The target is an ArnR1-like winged helix-turn-helix domain-containing protein from Thermoplasmata.

Target sequence: MEVPLPLDRYAYLILTCVHDRGPCKKSDIYDYLGTKGQNVIDELNELIGHHLLEEKGPLMHNTKTISLTEKGNKVLGLMSEIGTEYNNLQDD

Starting minibinder sequence: NEEEELAEEIIKYFKKFVEEGQGKRIIKYFGAYAIVLLKKGKPEIAEKVFEKYYEILVEIYGEEKAKKIIDEAKEKVKEFLEKNQ

Predicted complex (target, then binder):
Amino acid sequence: MEVPLPLDRYAYLILTCVHDRGPCKKSDIYDYLGTKGQNVIDELNELIGHHLLEEKGPLMHNTKTISLTEKGNKVLGLMSEIGTEYNNLQDD
Amino acid sequence: NEEEELAEEIIKYFKKFVEEGQGKRIIKYFGAYAIVLLKKGKPEIAEKVFEKYYEILVEIYGEEKAKKIIDEAKEKVKEFLEKNQ
């Protein structure tokens, strides 16, 4: 999947994953990215901490899900719009 | 004030992008975001975003290089405006 530059690629990919799939587990996000490196883990936690993603934890084990907040959806939309204009601009 | 809040989120990711040393891509990104904001009818927000980007660039590169980067990005916005008459 091509990533619209210039934003943090893991942030865009994580938000896209949750947007396209709806609420999902962290493991689903790692599978989508094909990696569980510390950079991905840190970025996911940062997105939750900035309220672009929301982690809902039922009392039952291993059923916590990650969902896209309204703010997160708007940030993803901006990232996509910026990427479109970025690709339209000429180098030099 | 929603657009200002969204700009603050985008600016955070800009700092990470600059720290990766993405030269010409930084200039192009500035132009792209400015164009998005102008298409939304938000030129005063575009100005605030450029001011914040300049502050970040000064921290990392110093005033001379930061001004050069911002000026080149403004040139790309001018090119866009000339084509969209």
């Amino acid at each position: 999947m091509e990533v619209p530059l210039p934003l943090d690629r893991y942030a865009y990919l994580i938000l896209t994953c949750v947007h396209d799939r709806g609420p999902c587990k962290k493991s689903d996000i790692y599978d989508y990215l094909g990696t569980k490196g510390q950079n991905v883990i840190d970025e996911l936690n940062e997105l939750i901490g900035h309220h672009l993603l929301e982690e809902k934890g039922p009392l039952m084990h291993n059923t916590k899900t990650i969902s896209l907040t309204e703010k997160g959806n708007k940030v993803l939309g901006l990232m996509s719009e910026i990427g479109t204009e970025y690709n339209n601009l000429q180098d030099d | 004030n929603e657009e200002e809040e969204l700009a603050e989120e985008i600016i955070k990711y800009f700092k990470k992008f600059v720290e990766e040393g993405q030269g010409k891509r930084i200039i192009k990104y500035f132009g792209a975001y400015a164009i998005v904001l102008l298409k939304k009818g938000k030129p005063e927000i575009a100005e605030k975003v450029f001011e914040k980007y300049y502050e970040i660039l000064v921290e990392i590169y110093g005033e001379e290089k930061a001004k050069k980067i911002i000026d080149e990005a403004k040139e790309k916005v001018k090119e866009f405006l000339e084509k969209n008459q």

All complex structures and binding effects described here are computed predictions, not measurements.

## Candidate 1

The binder substitutions A7M and I26A come out ahead of the starting design in the prediction. Neither position contacts the target consistently, so any effect is presumably indirect. Elsewhere, binder E9 gains packing and a hydrogen bond with target H50, and binder F14 reaches target I82, while binder K76 loses its hydrogen bond to the target Q90 backbone. This candidate becomes the parent sequence.

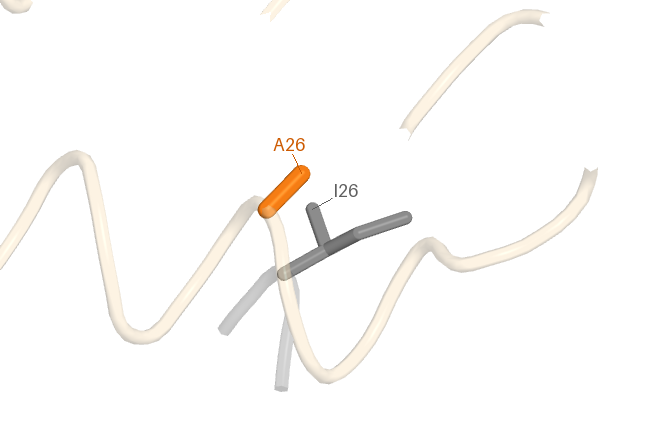
I26A, with no target residue near enough to draw; close-ups show old side chains in gray, new ones in orange and target residues in blue. In every panel, a dashed line is a polar contact in that particular model; a bond that most other predictions lack is treated as absent in the text.

## Candidate 2

Together, F14A, Y29H and I35L are predicted to weaken binding. Alanine at binder position 14 loses the phenylalanine's contacts with target L7 and I82. Binder Y29 hydrogen-bonds to the backbone of the target's L5–L7 loop and lies against P6, L7 and Y86, whereas histidine retains only P6. Binder L35 preserves contact with target E85 and L89, making the other substitutions likelier causes. The parent sequence is retained.

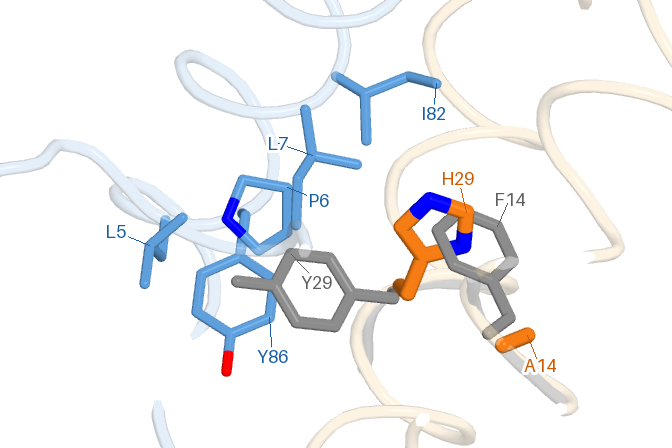
Y29H and F14A with target L5, P6, L7, I82 and Y86.

## Candidate 3

F17Y, K28Y, V36F and F80L are predicted to diminish binding sharply, and no reliable complex emerges. In the parent, binder F17 touches target L7, and binder F80 meets target N88 and L89. Binder K28 forms a salt bridge with target D91 and hydrogen-bonds to the Y86 and L89 backbone. Binder V36 sits against target E81, I82 and E85, where phenylalanine may be too bulky, although no single cause is isolated. The candidate is dropped.

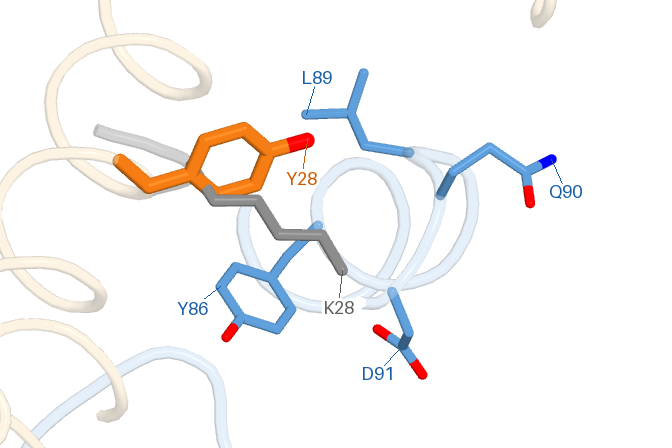
K28Y overlaid on the parent pose, with target Y86, L89, Q90 and D91.

## Candidate 4

The prediction puts F14I, R25K and G31A ahead. Binder I14 keeps contact with target L7 but gives up I82, and binder K25 rests against target Y86, which the arginine only grazes. Position 31 remains marginal to target L89, though alanine generally stabilizes a helix relative to glycine. Binder Y29 loses its contacts with target P6, so the benefit may reflect fit or helix stability more than added contact. All three substitutions enter the parent sequence.

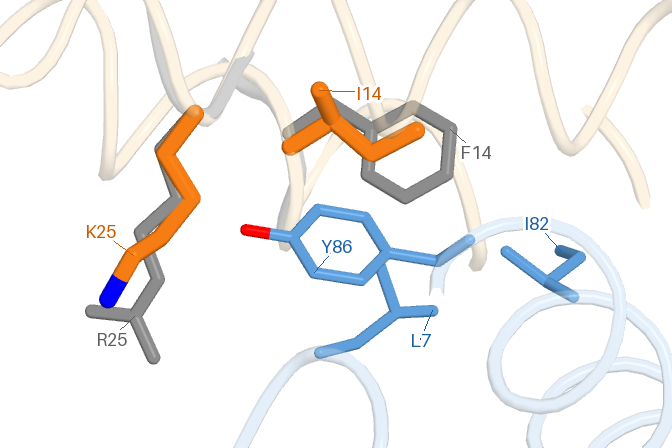
F14I and R25K with target L7, I82 and Y86.

## Candidate 5

With L6R and K28S, the candidate falls far behind in the prediction and cannot be placed reliably on the target. Binder L6 normally lies against target K74 and L78, so arginine would bring positive charge to a lysine and a nonpolar surface. Serine at binder position 28 is probably too short to cover target Y86 and L89, and cannot form the salt bridge to D91. Neither substitution is kept.

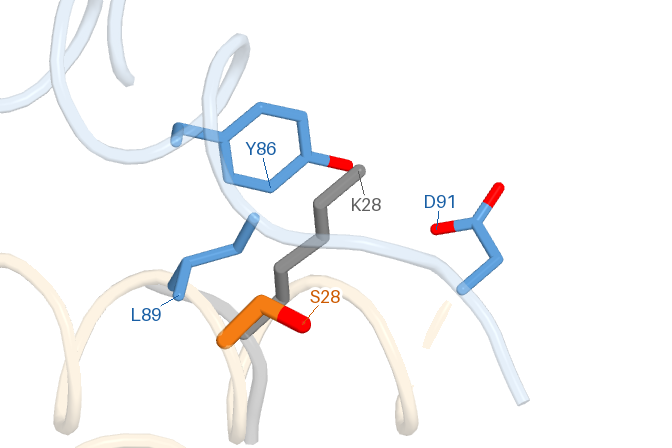
K28S overlaid on the parent pose, with target Y86, L89 and D91.

## Candidate 6

E2N and Y33R are predicted to weaken binding greatly, leaving the binding mode unresolved. Asparagine removes the charge that pairs binder E2 with target K74, though it would also relieve possible repulsion from target E70. Arginine replaces the binder ring that meets target I82, plausibly a poor exchange beside a hydrophobic side chain. The parent sequence stands.

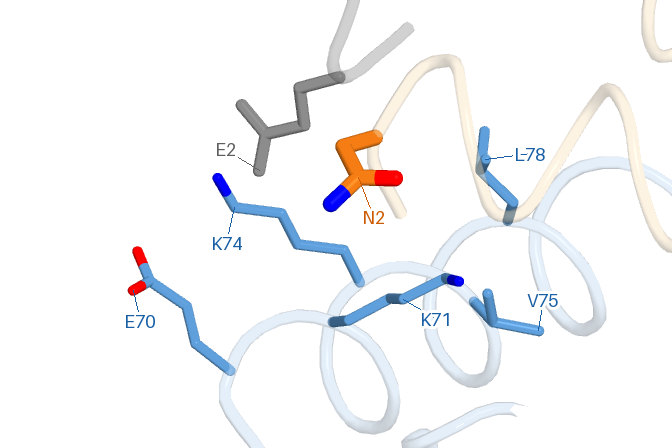
E2N overlaid on the parent pose, with target E70, K71, K74, V75 and L78.

## Candidate 7

A large loss of binding is predicted for I10A, F17I and A32F, with no dependable docked structure. In the parent, binder I10 spans target L7, L78 and I82, while binder F17 also touches L7. Binder A32 fits against target E85 and Y86. The substitutions may therefore hollow out one part of the interface while crowding another, and they are discarded.

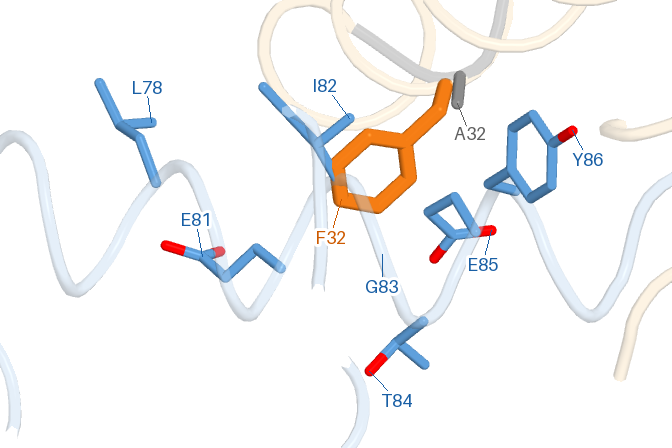
A32F overlaid on the parent pose, with target L78 and E81 through Y86.

## Candidate 8

The combination K24L, Y29F, K39Y and K40V comes out far behind in the prediction, and its placement is uncertain. Binder K24 only brushes target D92, but binder K39 and K40 form salt bridges with target E85 and E81, respectively, which neutral replacements cannot maintain. Y29F also removes the hydroxyl that probably makes the hydrogen bond to the target L7 backbone. These polar losses may add up, and the parent sequence is unchanged.

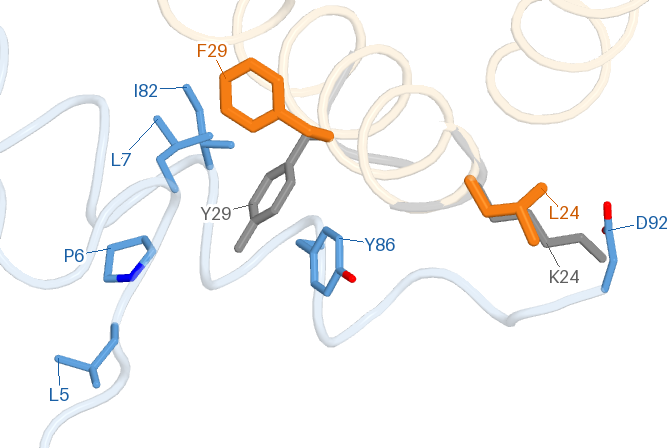
Y29F and K24L overlaid on the parent pose, with target L5, P6, L7, I82, Y86 and D92.

## Candidate 9

Y13I, K24D and K28I leave predicted binding about level. Binder Y13 contacts target D8 and A11 and hydrogen-bonds to E43; isoleucine instead meets R9, A11 and M79. Binder I28 still covers target Y86 and L89, without the lysine's hydrogen bonds or salt bridge, and binder D24 makes no persistent contact. Binder I10 and Y29 lose, respectively, packing and a hydrogen bond with target L7. Nonpolar contact may offset these losses, but the candidate is not adopted.

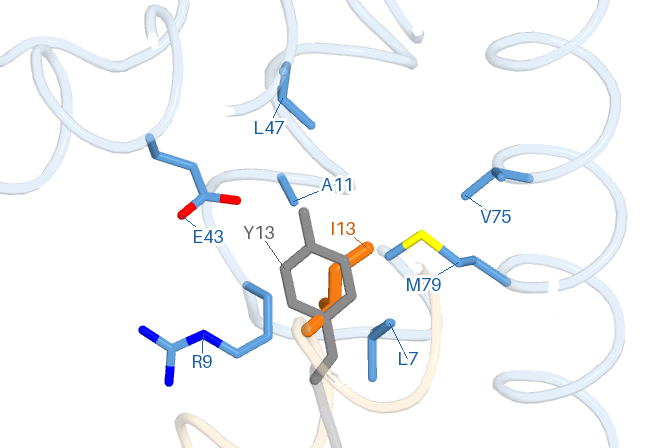
Y13I with target L7, R9, A11, E43, L47, V75 and M79.

## Candidate 10

Little change in binding is predicted for A31T and F80R. Binder T31 makes fuller contact with target L89. Binder R80 also reaches L89 and forms a salt bridge with target E85, which the phenylalanine only skims in this comparison. Meanwhile, binder K39 loses its packing against E85, so the arginine may partly compete for a glutamate that is already paired. The parent sequence stays.

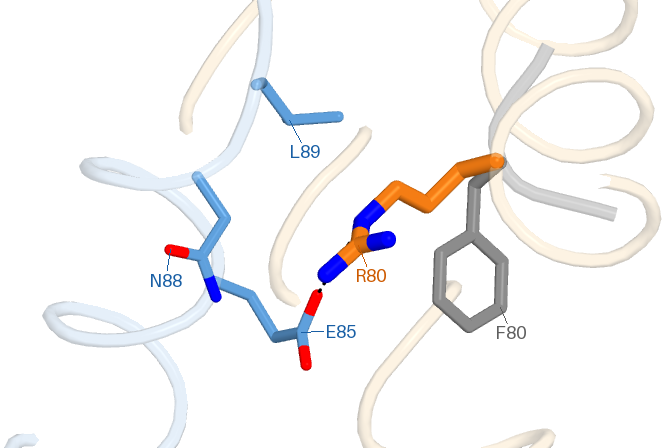
F80R with target E85, N88 and L89.

## Candidate 11

E2L, V36A and E72Q are predicted to diminish binding substantially. Binder L2 still touches target K74 but forms no salt bridge. Binder A36 retains target E81 while losing I82 and E85, and binder position 72 stays clear of the target. Binder F17 and Y29 gain target P6, but the binder loses some contacts with target L7 and L52. The missing charge and smaller side chain are both plausible causes, and the candidate is set aside.

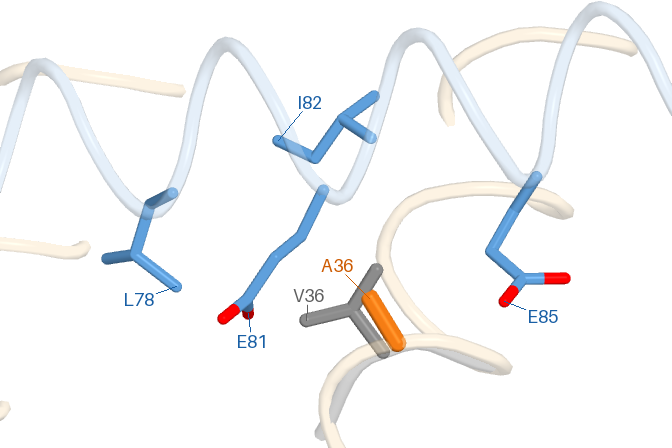
V36A with target L78, E81, I82 and E85.

## Candidate 12

E3D, I11V, E20K and Y61K are predicted to boost binding. None of these binder positions holds a steady contact before or after substitution, so the contacts do not explain the gain. The added positive charge might suit this acidic target, or the binder's internal packing might shift. All four substitutions are carried into the parent sequence.

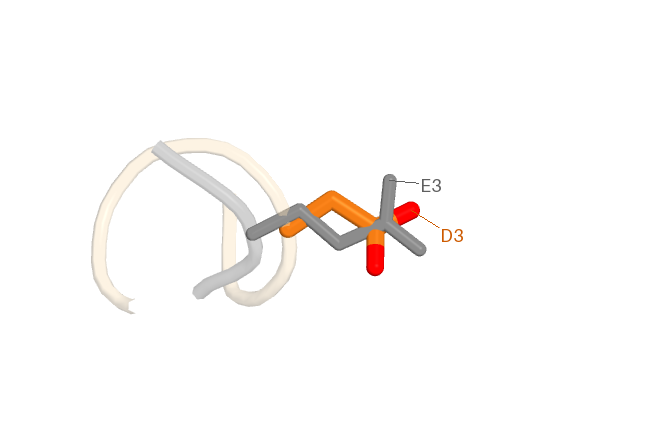
E3D, with no target residue near enough to draw.

## Candidate 13

The prediction places E9Q, A32K and K76L far behind, without a trustworthy bound arrangement. In the parent, binder E9 lies among target H50, L52, K71 and V75, hydrogen-bonding to H50 and pairing with K71. Glutamine keeps the shape but not the charge. Lysine at binder position 32 may crowd target E85 and Y86, as suggested for phenylalanine, while binder K76 has only glancing contact with target L89. None is retained.

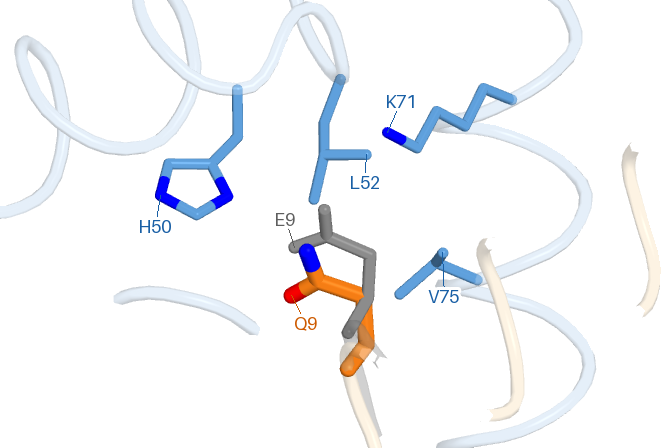
E9Q overlaid on the parent pose, with target H50, L52, K71 and V75.

## Candidate 14

Y13I, K28I, Y33L and F80Y are predicted to weaken binding markedly. Binder I13 trades target D8, A11 and E43 for L7, and binder I28 keeps its packing but not its polar bonds. Binder L33 still meets target I82, while binder Y80 keeps target L89 but loses N88. Elsewhere, binder L6 loses target L78 and binder I10 loses target L7 and I82, despite a new salt bridge from binder K20 to target D8.

Because Y13I and K28I are tolerated in candidate 9, suspicion falls on the other substitutions or on the combination, although the parent also differs. The candidate is not kept.

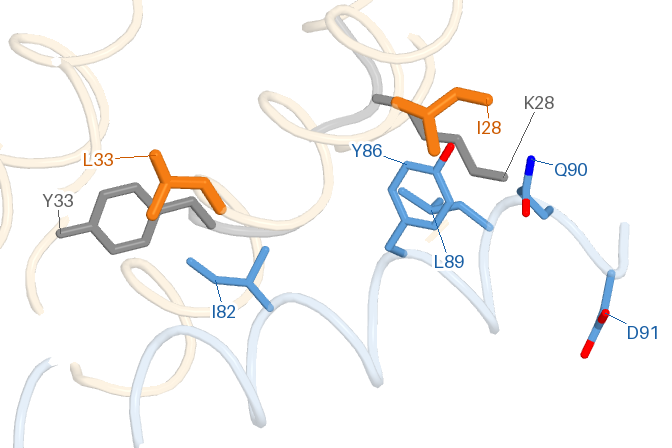
K28I and Y33L with target I82, Y86, L89, Q90 and D91.

## Candidate 15

K12E, Y13I, K25Y and Y29F come out behind in the prediction. Charge reversal at binder position 12 removes a salt bridge with target E46. Binder I13 touches only target M79, and binder Y25 exchanges target Y86 for P6. Binder F29 keeps target I82 and Y86 and gains L5, but loses both packing and hydrogen bonding with L7. New nonpolar contacts apparently fail to compensate, and the parent sequence is retained.

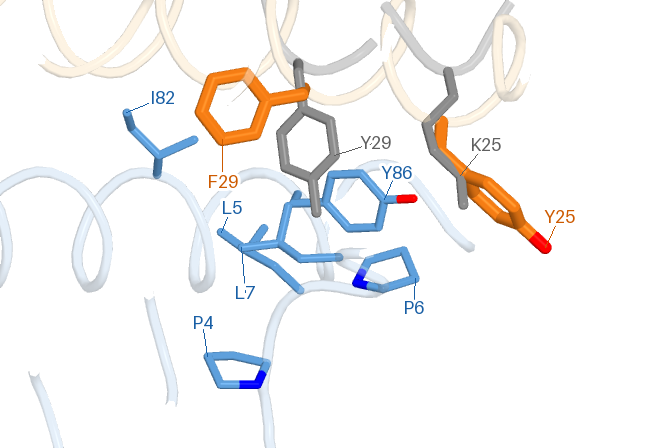
Y29F and K25Y with target P4 through L7, I82 and Y86.

## Candidate 16

F17W, Y29W, K76M and F80N are predicted to diminish binding strongly. Binder W17 keeps target L7 and adds packing and a backbone hydrogen bond at P6. Binder W29 spreads over target P4–P6 and keeps I82 and Y86, but loses L7. Binder N80 loses target N88, binder M76 remains peripheral, and binder K25 leaves target Y86. The larger rings may disturb the fit despite the added contacts. These substitutions are not adopted.

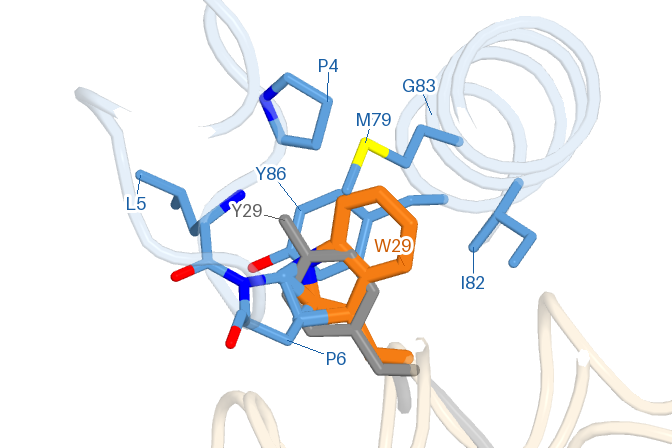
Y29W with target P4, L5, P6, M79, I82, G83 and Y86.

## Final design and target preferences

Candidate 12 is the best overall and comes out far ahead of the starting design, with a confidently predicted interface. It carries E3D, A7M, I11V, F14I, E20K, R25K, I26A, G31A and Y61K.

Final sequence: NEDEELMEEIVKYIKKFVEKGQGKKAIKYFAAYAIVLLKKGKPEIAEKVFEKYYEILVEIKGEEKAKKIIDEAKEKVKEFLEKNQ

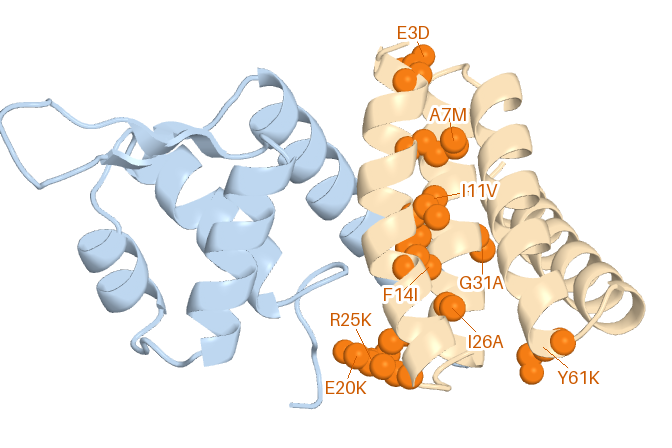
The final complex, with the target in pale blue, the binder in pale orange and substituted side chains as orange spheres.

The predictions favor a binder whose first two helices cover target L7, L78, I82, Y86 and L89 with closely fitted, largely nonpolar side chains. Binder L6, I10, I14, F17, Y29, Y33, I35 and V36 supply much of this surface, with a small alanine at position 32. Tyrosine at position 29 combines packing with a hydrogen bond to the target L7 backbone, and every candidate replacing it falls behind.

Around this core, the predictions favor complementary charges: binder E2 and E9 facing target K74 and K71, and binder K12, K39 and K40 facing target E46, E85 and E81. The polar bonds of binder Y13 and K28 appear more negotiable, since isoleucines are tolerated there in one combination, as is arginine at position 80.

The predictions argue against enlarging binder positions 17 and 32, resizing 36, shrinking 10 or 14 to alanine, placing charge at 6 or 33, and neutralizing or reversing the complementary charges. Because substitutions always occur in groups, these preferences remain inferences. Added contacts alone do not ensure better predicted binding, and several favorable combinations lie mostly or wholly outside the interface.